# Designing a minibinder against acylphosphatase

Our target is acylphosphatase from Candidatus Cloacimonadota.

Target sequence: MPTWELYANGRVQGVGFRYYVWKIASELGIKGYVQNQWDGTVKIVAQAEEHTLQTFQQIVSQGTKYAKVKELQIYKLDSVEKYNDFEIR

Starting binder sequence: MSADELIDALADDPPERLPEEELEELFPHFKRKLGEIARITGRSPDEVRRRAFRRHPWLARVAERLRRRR

Predicted starting complex, target first:
Amino acid sequence: MPTWELYANGRVQGVGFRYYVWKIASELGIKGYVQNQWDGTVKIVAQAEEHTLQTFQQIVSQGTKYAKVKELQIYKLDSVEKYNDFEIR
Amino acid sequence: MSADELIDALADDPPERLPEEELEELFPHFKRKLGEIARITGRSPDEVRRRAFRRHPWLARVAERLRRRR
């Protein structure tokens, strides 16, 4: 199962962005987690079929009226643990 | 996913970074999302609101300010 590690940069903390990511992931059936980082970025681990991950990253990059994603860095992982749900960490 | 975890994902860490005017603009959005959290978790809207205000007092402060001015 493809797994991506994404880092969102911009106005992404304190504006409900982790909830937004969780909502999208839940609607698309994506497993993994979302977590605020100490440096102001938001880390997302997303496990799903590749076409679903492409859709996910497009929607995440759009952000919201209040969450402004300046950049979304994507790393495709080779070997990772299997996730059973999508968590907020 | 518990209601508290969703509330925290929505409201975590905003007040010191935003001017009061921006918090007032953001509040109606958060209020709608608290209603959504209530539906997702099968809890009453009033219960979710009380939990959110207790966990994130800035929400209660902004709500009070808006009620007194509008």

Every structure and every verdict on binding here comes from prediction, and none from measurement.

## The binder's first two helices

We begin with E22I, in the binder's second helix. The starting design cannot be placed reliably on the target, so we don't know what E22 touches. The prediction flags a loss of affinity. The variant has no dependable placement either, which leaves no contacts to explain the cost of trading a charge for a hydrophobic branch. The starting design remains our parent sequence, the one we build on.

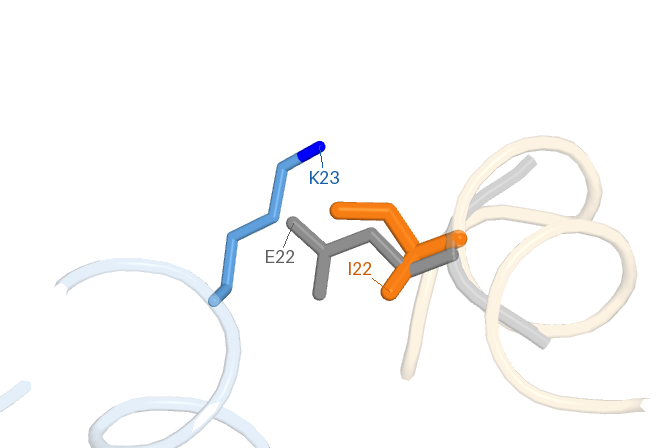
E22I near target K23, with the old binder laid onto the new pose, the old side chain in gray, the new one in orange and the target's residue in blue. These views use one predicted model apiece and draw its polar contacts as dashes; some don't hold up in repeat predictions, and the text doesn't count them.

Next comes L10P, in the first helix, where the leucine's partners are likewise unknown. Compared with the parent sequence, this binder shows a predicted loss of affinity. Its position stays uncertain. Proline lacks a backbone amide hydrogen and tends to disrupt helices, which may be the trouble. We keep the leucine.

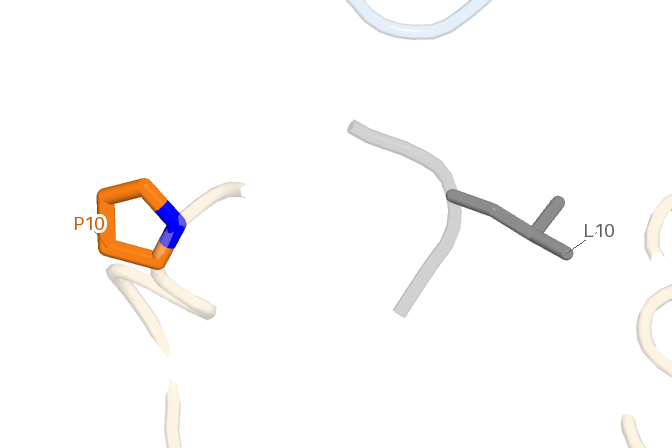
L10P, with the old binder laid onto the new pose and no target residue near enough to draw.

## The binder's loop and the helix beside it

Round three is D13N/K33L, which removes a negative charge from the loop and a positive one from the second helix. Neither old residue has contacts we can trust. The pair renders the binder far more potent in predicted binding, and this becomes the parent sequence.

Now we have a complex to read. Binder N13 hydrogen-bonds to target Q13, and binder L33 rests against target Y19. An amide pairs well with another amide, and leucine offers an aromatic ring a nonpolar surface with no charge to bury. Both are plausible gains, but the changes arrive together, so we cannot divide the credit.

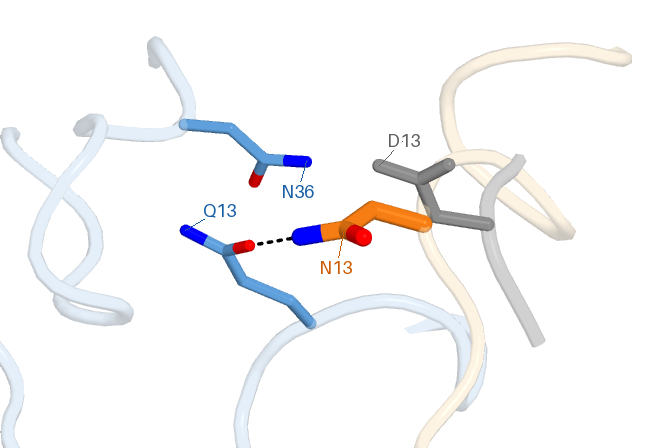
D13N, with target Q13 and N36.

Now take P14A/L26Q. Binder P14, in the loop, only grazes target Q13 and G14, while L26, in the second helix, leans on target Y66. For predicted binding, the pair is harmful, and we set it aside.

Binder Q26 still meets Y66, and A14 settles against G14. Binder R17 gains a hydrogen bond and packing with target Q13, and binder L18 reaches target V15. However, binder L10 leaves target Y19, and binder P15 leaves target R11 and G14. This round alone cannot tell us which change is costly.

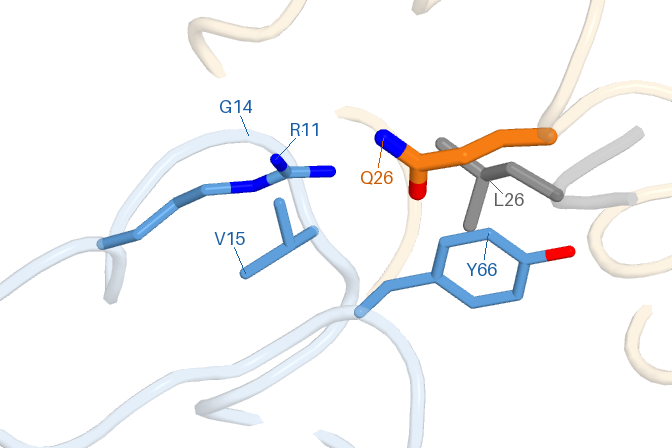
L26Q, with target R11, G14, V15 and Y66.

What about D12A? This loop aspartate forms a salt bridge with target R18, and its backbone hydrogen-bonds to that of target G14. The prediction flags a large loss of affinity, and the binder no longer has a reliable placement. Alanine cannot pair with arginine's charge, so I infer that the salt bridge helps anchor the loop. D12 stays.

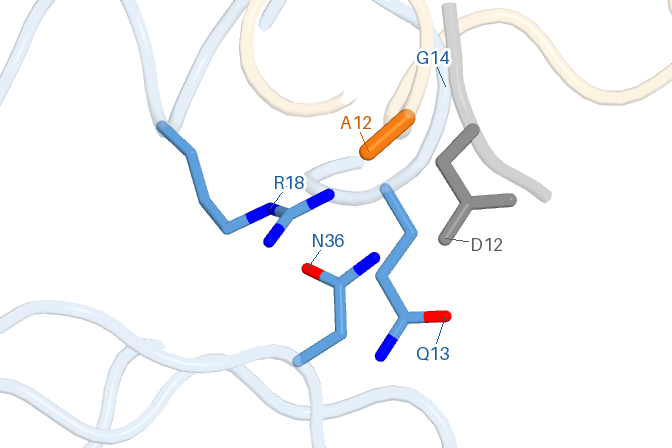
D12A, with the variant laid onto the earlier design's pose beside target Q13, G14, R18 and N36.

Round six is L26Q/H56Y. Binder L26 lies against target Y66, while H56, in a later loop, has no lasting contact with the target. Relative to the parent sequence, computed affinity falls sharply, and we keep neither change. The complex becomes uncertain again. Poorer packing at Y66 or a disturbed binder fold could each be responsible.

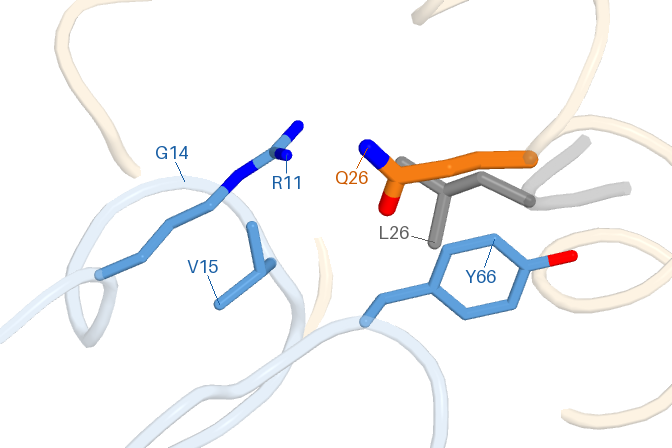
The L26Q change of L26Q/H56Y, with target R11, G14, V15 and Y66.

Then we have P14A alone, replacing the proline that brushes target Q13 and G14. It renders the binder more potent in modelled binding, and joins the parent sequence.

Again binder A14 sits against target G14, binder R17 hydrogen-bonds to and lies along target Q13, and binder L18 meets target V15. Binder P15 gives up its contacts, and D12 loses its backbone bond to target G14, but binder L10 stays on target Y19. Removing proline's ring probably lets the loop settle into a better fit. The comparison also points to L26Q as the liability in round four.

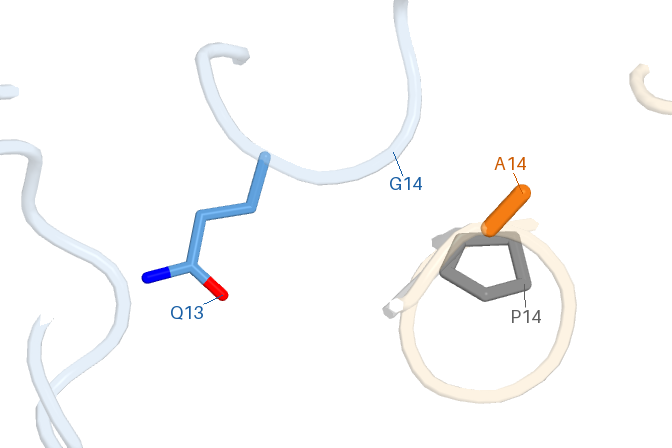
P14A, with target Q13 and G14.

## The Y66 patch and the binder's supporting structure

Round eight takes H56Y by itself, at a binder position with no regular partner on the target. For predicted binding, it is very harmful, so H56 stays. The tyrosine finds no partner either, yet binder L10 loses its packing with target Y19. The larger ring may act indirectly, by shifting the binder's fold.

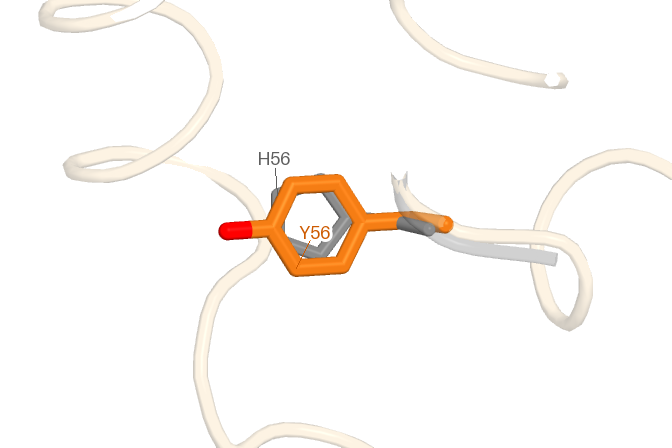
H56Y, with no target residue near enough to draw.

Next is L26Q/L59A. Binder L26 contacts target Y66, while L59, in the fourth helix, has no consistent target contact. The prediction flags a large drop in affinity, and both leucines stay. The variant cannot be positioned with confidence. Shortening L59 might loosen the binder's own packing, but we cannot separate that from L26Q.

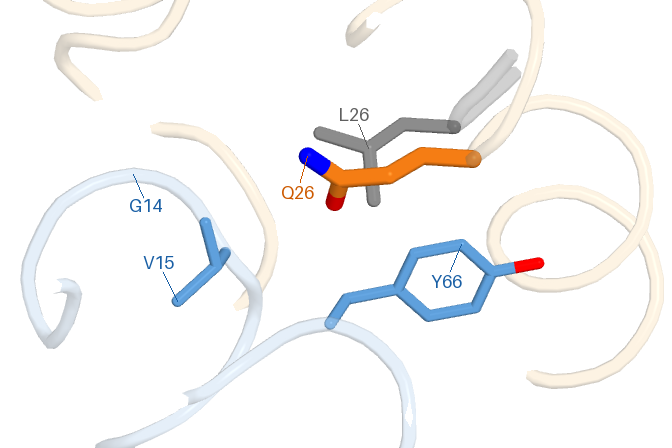
The L26Q change of L26Q/L59A, with target G14, V15 and Y66.

Consider K31E/H56Y, which pairs a charge reversal in the second helix with the loop tyrosine. Neither old residue steadily touches the target. Against the parent sequence, this binder shows a predicted loss of affinity and is dropped. Neither new side chain engages the target, and the backbone hydrogen bond between binder L10 and target G16 disappears. The loss is milder than with H56Y alone, so K31E may compensate in part, though the contacts don't show how.

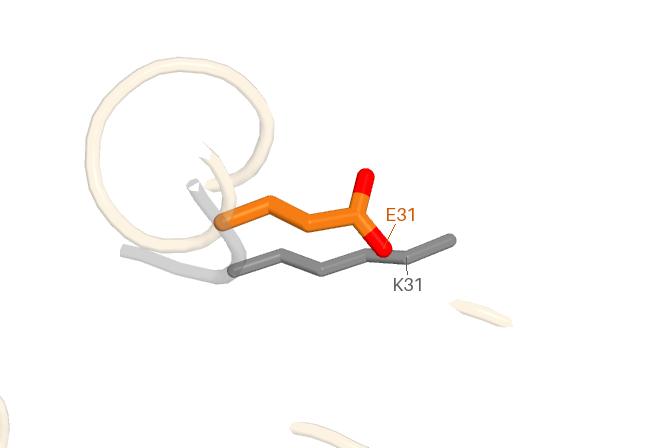
K31E, with no target residue close enough to show.

Round eleven is L26Q/V62A, changing the leucine on target Y66 and a fourth-helix valine without a lasting target contact. The pair renders the binder far less potent in predicted binding, so the parent sequence stands.

Binder Q26 remains on Y66, and binder D12 gains packing with target G14 and hydrogen bonds to its backbone and to target N36. Meanwhile, binder M1 leaves target E87, and the backbones of binder D8 and L10 lose their hydrogen bonds to target R18 and G16, respectively. The loop's new bonds apparently cannot make up for those the first helix loses.

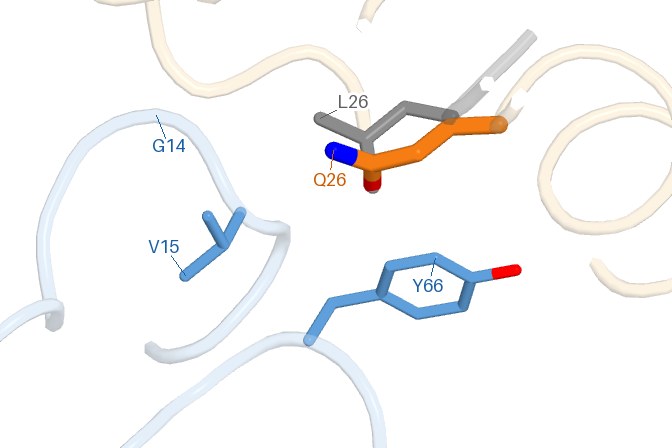
The L26Q change of L26Q/V62A, with target G14, V15 and Y66.

Now V62A comes alone, trimming that same valine away from the interface. For computed binding, it is very harmful, and we retain V62. The alanine has no stable target contact either, and the contacts offer no explanation. Perhaps the valine's bulk supports the fold.

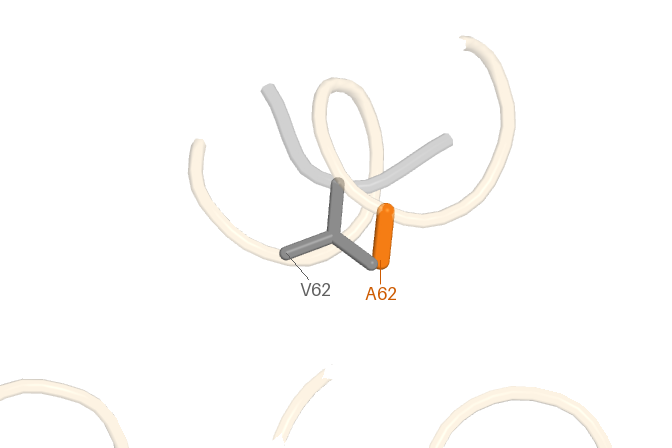
V62A, with no target residue near enough to draw.

With L26K, a charged side chain replaces the binder leucine against target Y66. The prediction flags a large loss of affinity, and the binder's placement becomes unreliable. Lysine can interact favorably with aromatic rings, but this patch seems to prefer a compact, nonpolar partner. We keep L26.

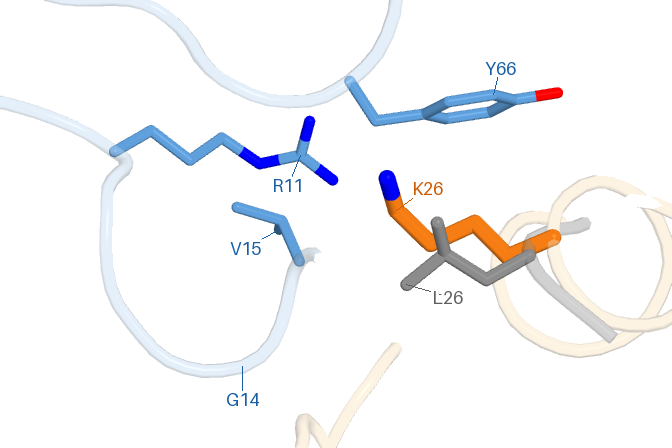
L26K, with the variant laid onto the earlier design's pose beside target R11, G14, V15 and Y66.

L26Q/H56Y returns, now on a parent sequence carrying A14. As before, binder L26 touches target Y66 and H56 has no steady partner. The variant shows a large predicted loss of affinity and is set aside. This time we can see binder Q26 against target V15 and Y66, but touching more need not mean fitting better. H56Y is costly by itself, so we cannot blame glutamine alone.

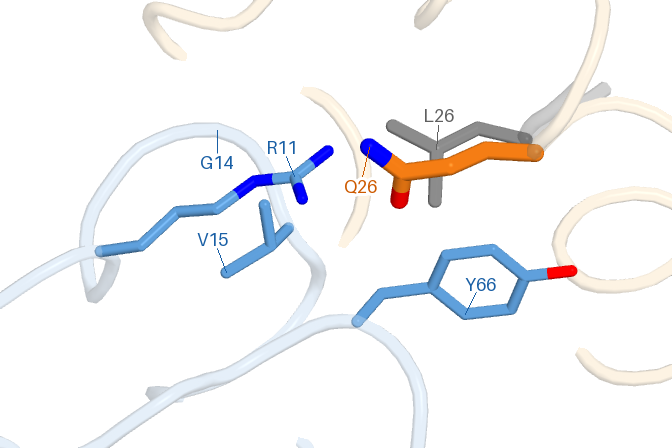
L26Q in the binder carrying A14 and Y56, with target R11, G14, V15 and Y66.

## Around the rim of the interface

M1W takes us to the binder's N-terminus, where methionine nestles against target W22, E87 and I88. The change renders the binder less potent in modelled binding, so M1 stays. Of those partners, tryptophan keeps only W22, although binder A9 gains a backbone hydrogen bond with target Y19. A flexible methionine probably follows this surface better than a rigid ring.

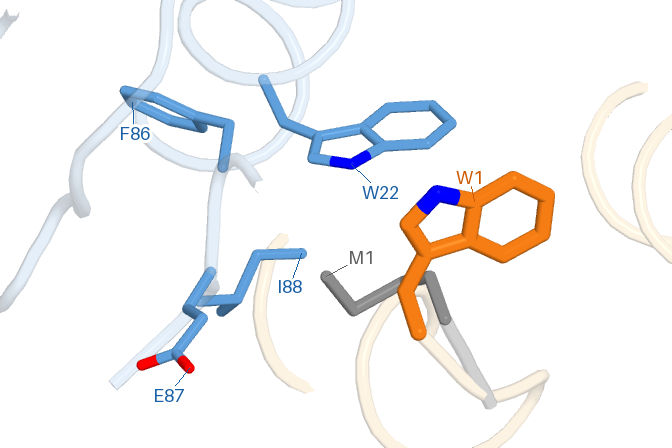
M1W, with target W22, F86, E87 and I88.

E25Q neutralizes a second-helix glutamate that only skims target Y66. For predicted binding, it is harmful, and we keep E25. Glutamine skims Y66 just as lightly, so the contacts don't explain the result. The charge may matter at longer range or within the binder.

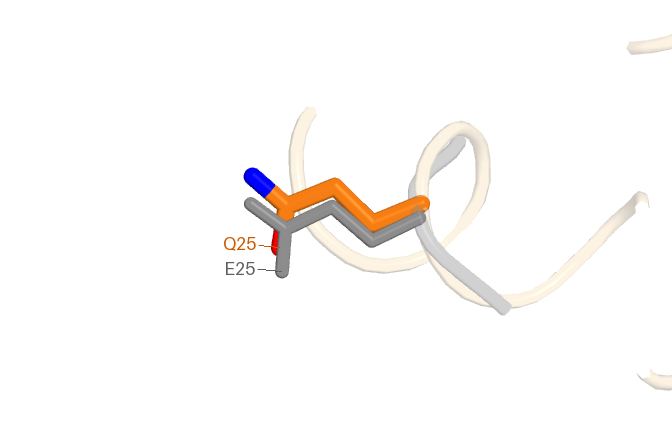
E25Q, with no target residue close enough to show.

Round seventeen is P15D/L26Q. Binder P15, in the loop, now has no persistent target contact, while L26 rests on target Y66. The prediction flags a large loss of affinity, and neither change is kept. Binder D15 finds no partner, Q26 stays on Y66, and binder L10 slips off target Y19. A looser loop and a more polar position 26 could both contribute.

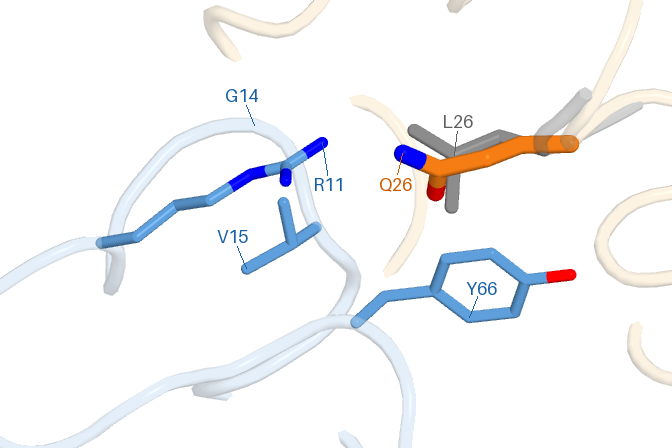
The L26Q change of P15D/L26Q, with target R11, G14, V15 and Y66.

## The interface as a whole

The best design carries D13N/P14A/K33L. It is predicted to bind far better than the starting design, with a confidently modelled interface.

Final sequence: MSADELIDALADNAPERLPEEELEELFPHFKRLLGEIARITGRSPDEVRRRAFRRHPWLARVAERLRRRR

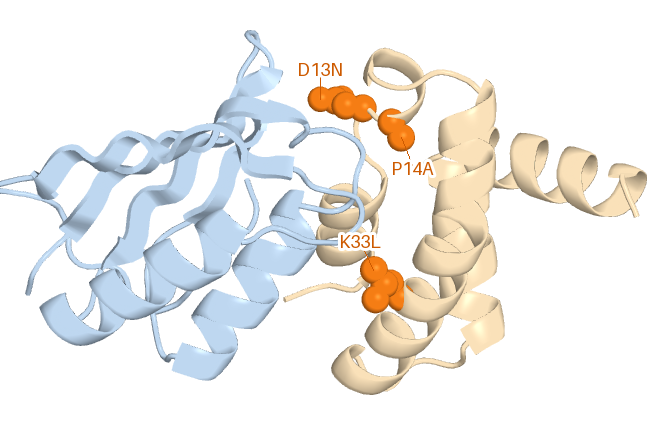
The final complex, with the target in pale blue, the binder in pale orange and the side chains that differ from the start as orange spheres.

So what does this target want? The predictions favor nonpolar side chains against its aromatic residues. Binder L6, A9, L10, L33 and I37 gather around target Y19, and binder M1, L6 and I40 cover target W22. Binder L26, alongside H29, meets target Y66, while binder L18 and F30 cover the aliphatic target V15.

Around that packing, they favor matched polar partners. The binder's acidic D12, E22 and E36 pair with target R18, R11 and K23, respectively, and binder N13 and R17 hydrogen-bond to target Q13. A small alanine at binder position 14 fits against target G14, and the backbones of binder D8 and L10 bond to target R18 and G16.

In the binder, the predictions argue against glutamine or lysine at 26, proline at 10, tryptophan at 1, and removing the negative charge at 12, 22 or 25. They also favor keeping H56 and V62, which appear to matter even without a steady hold on the target.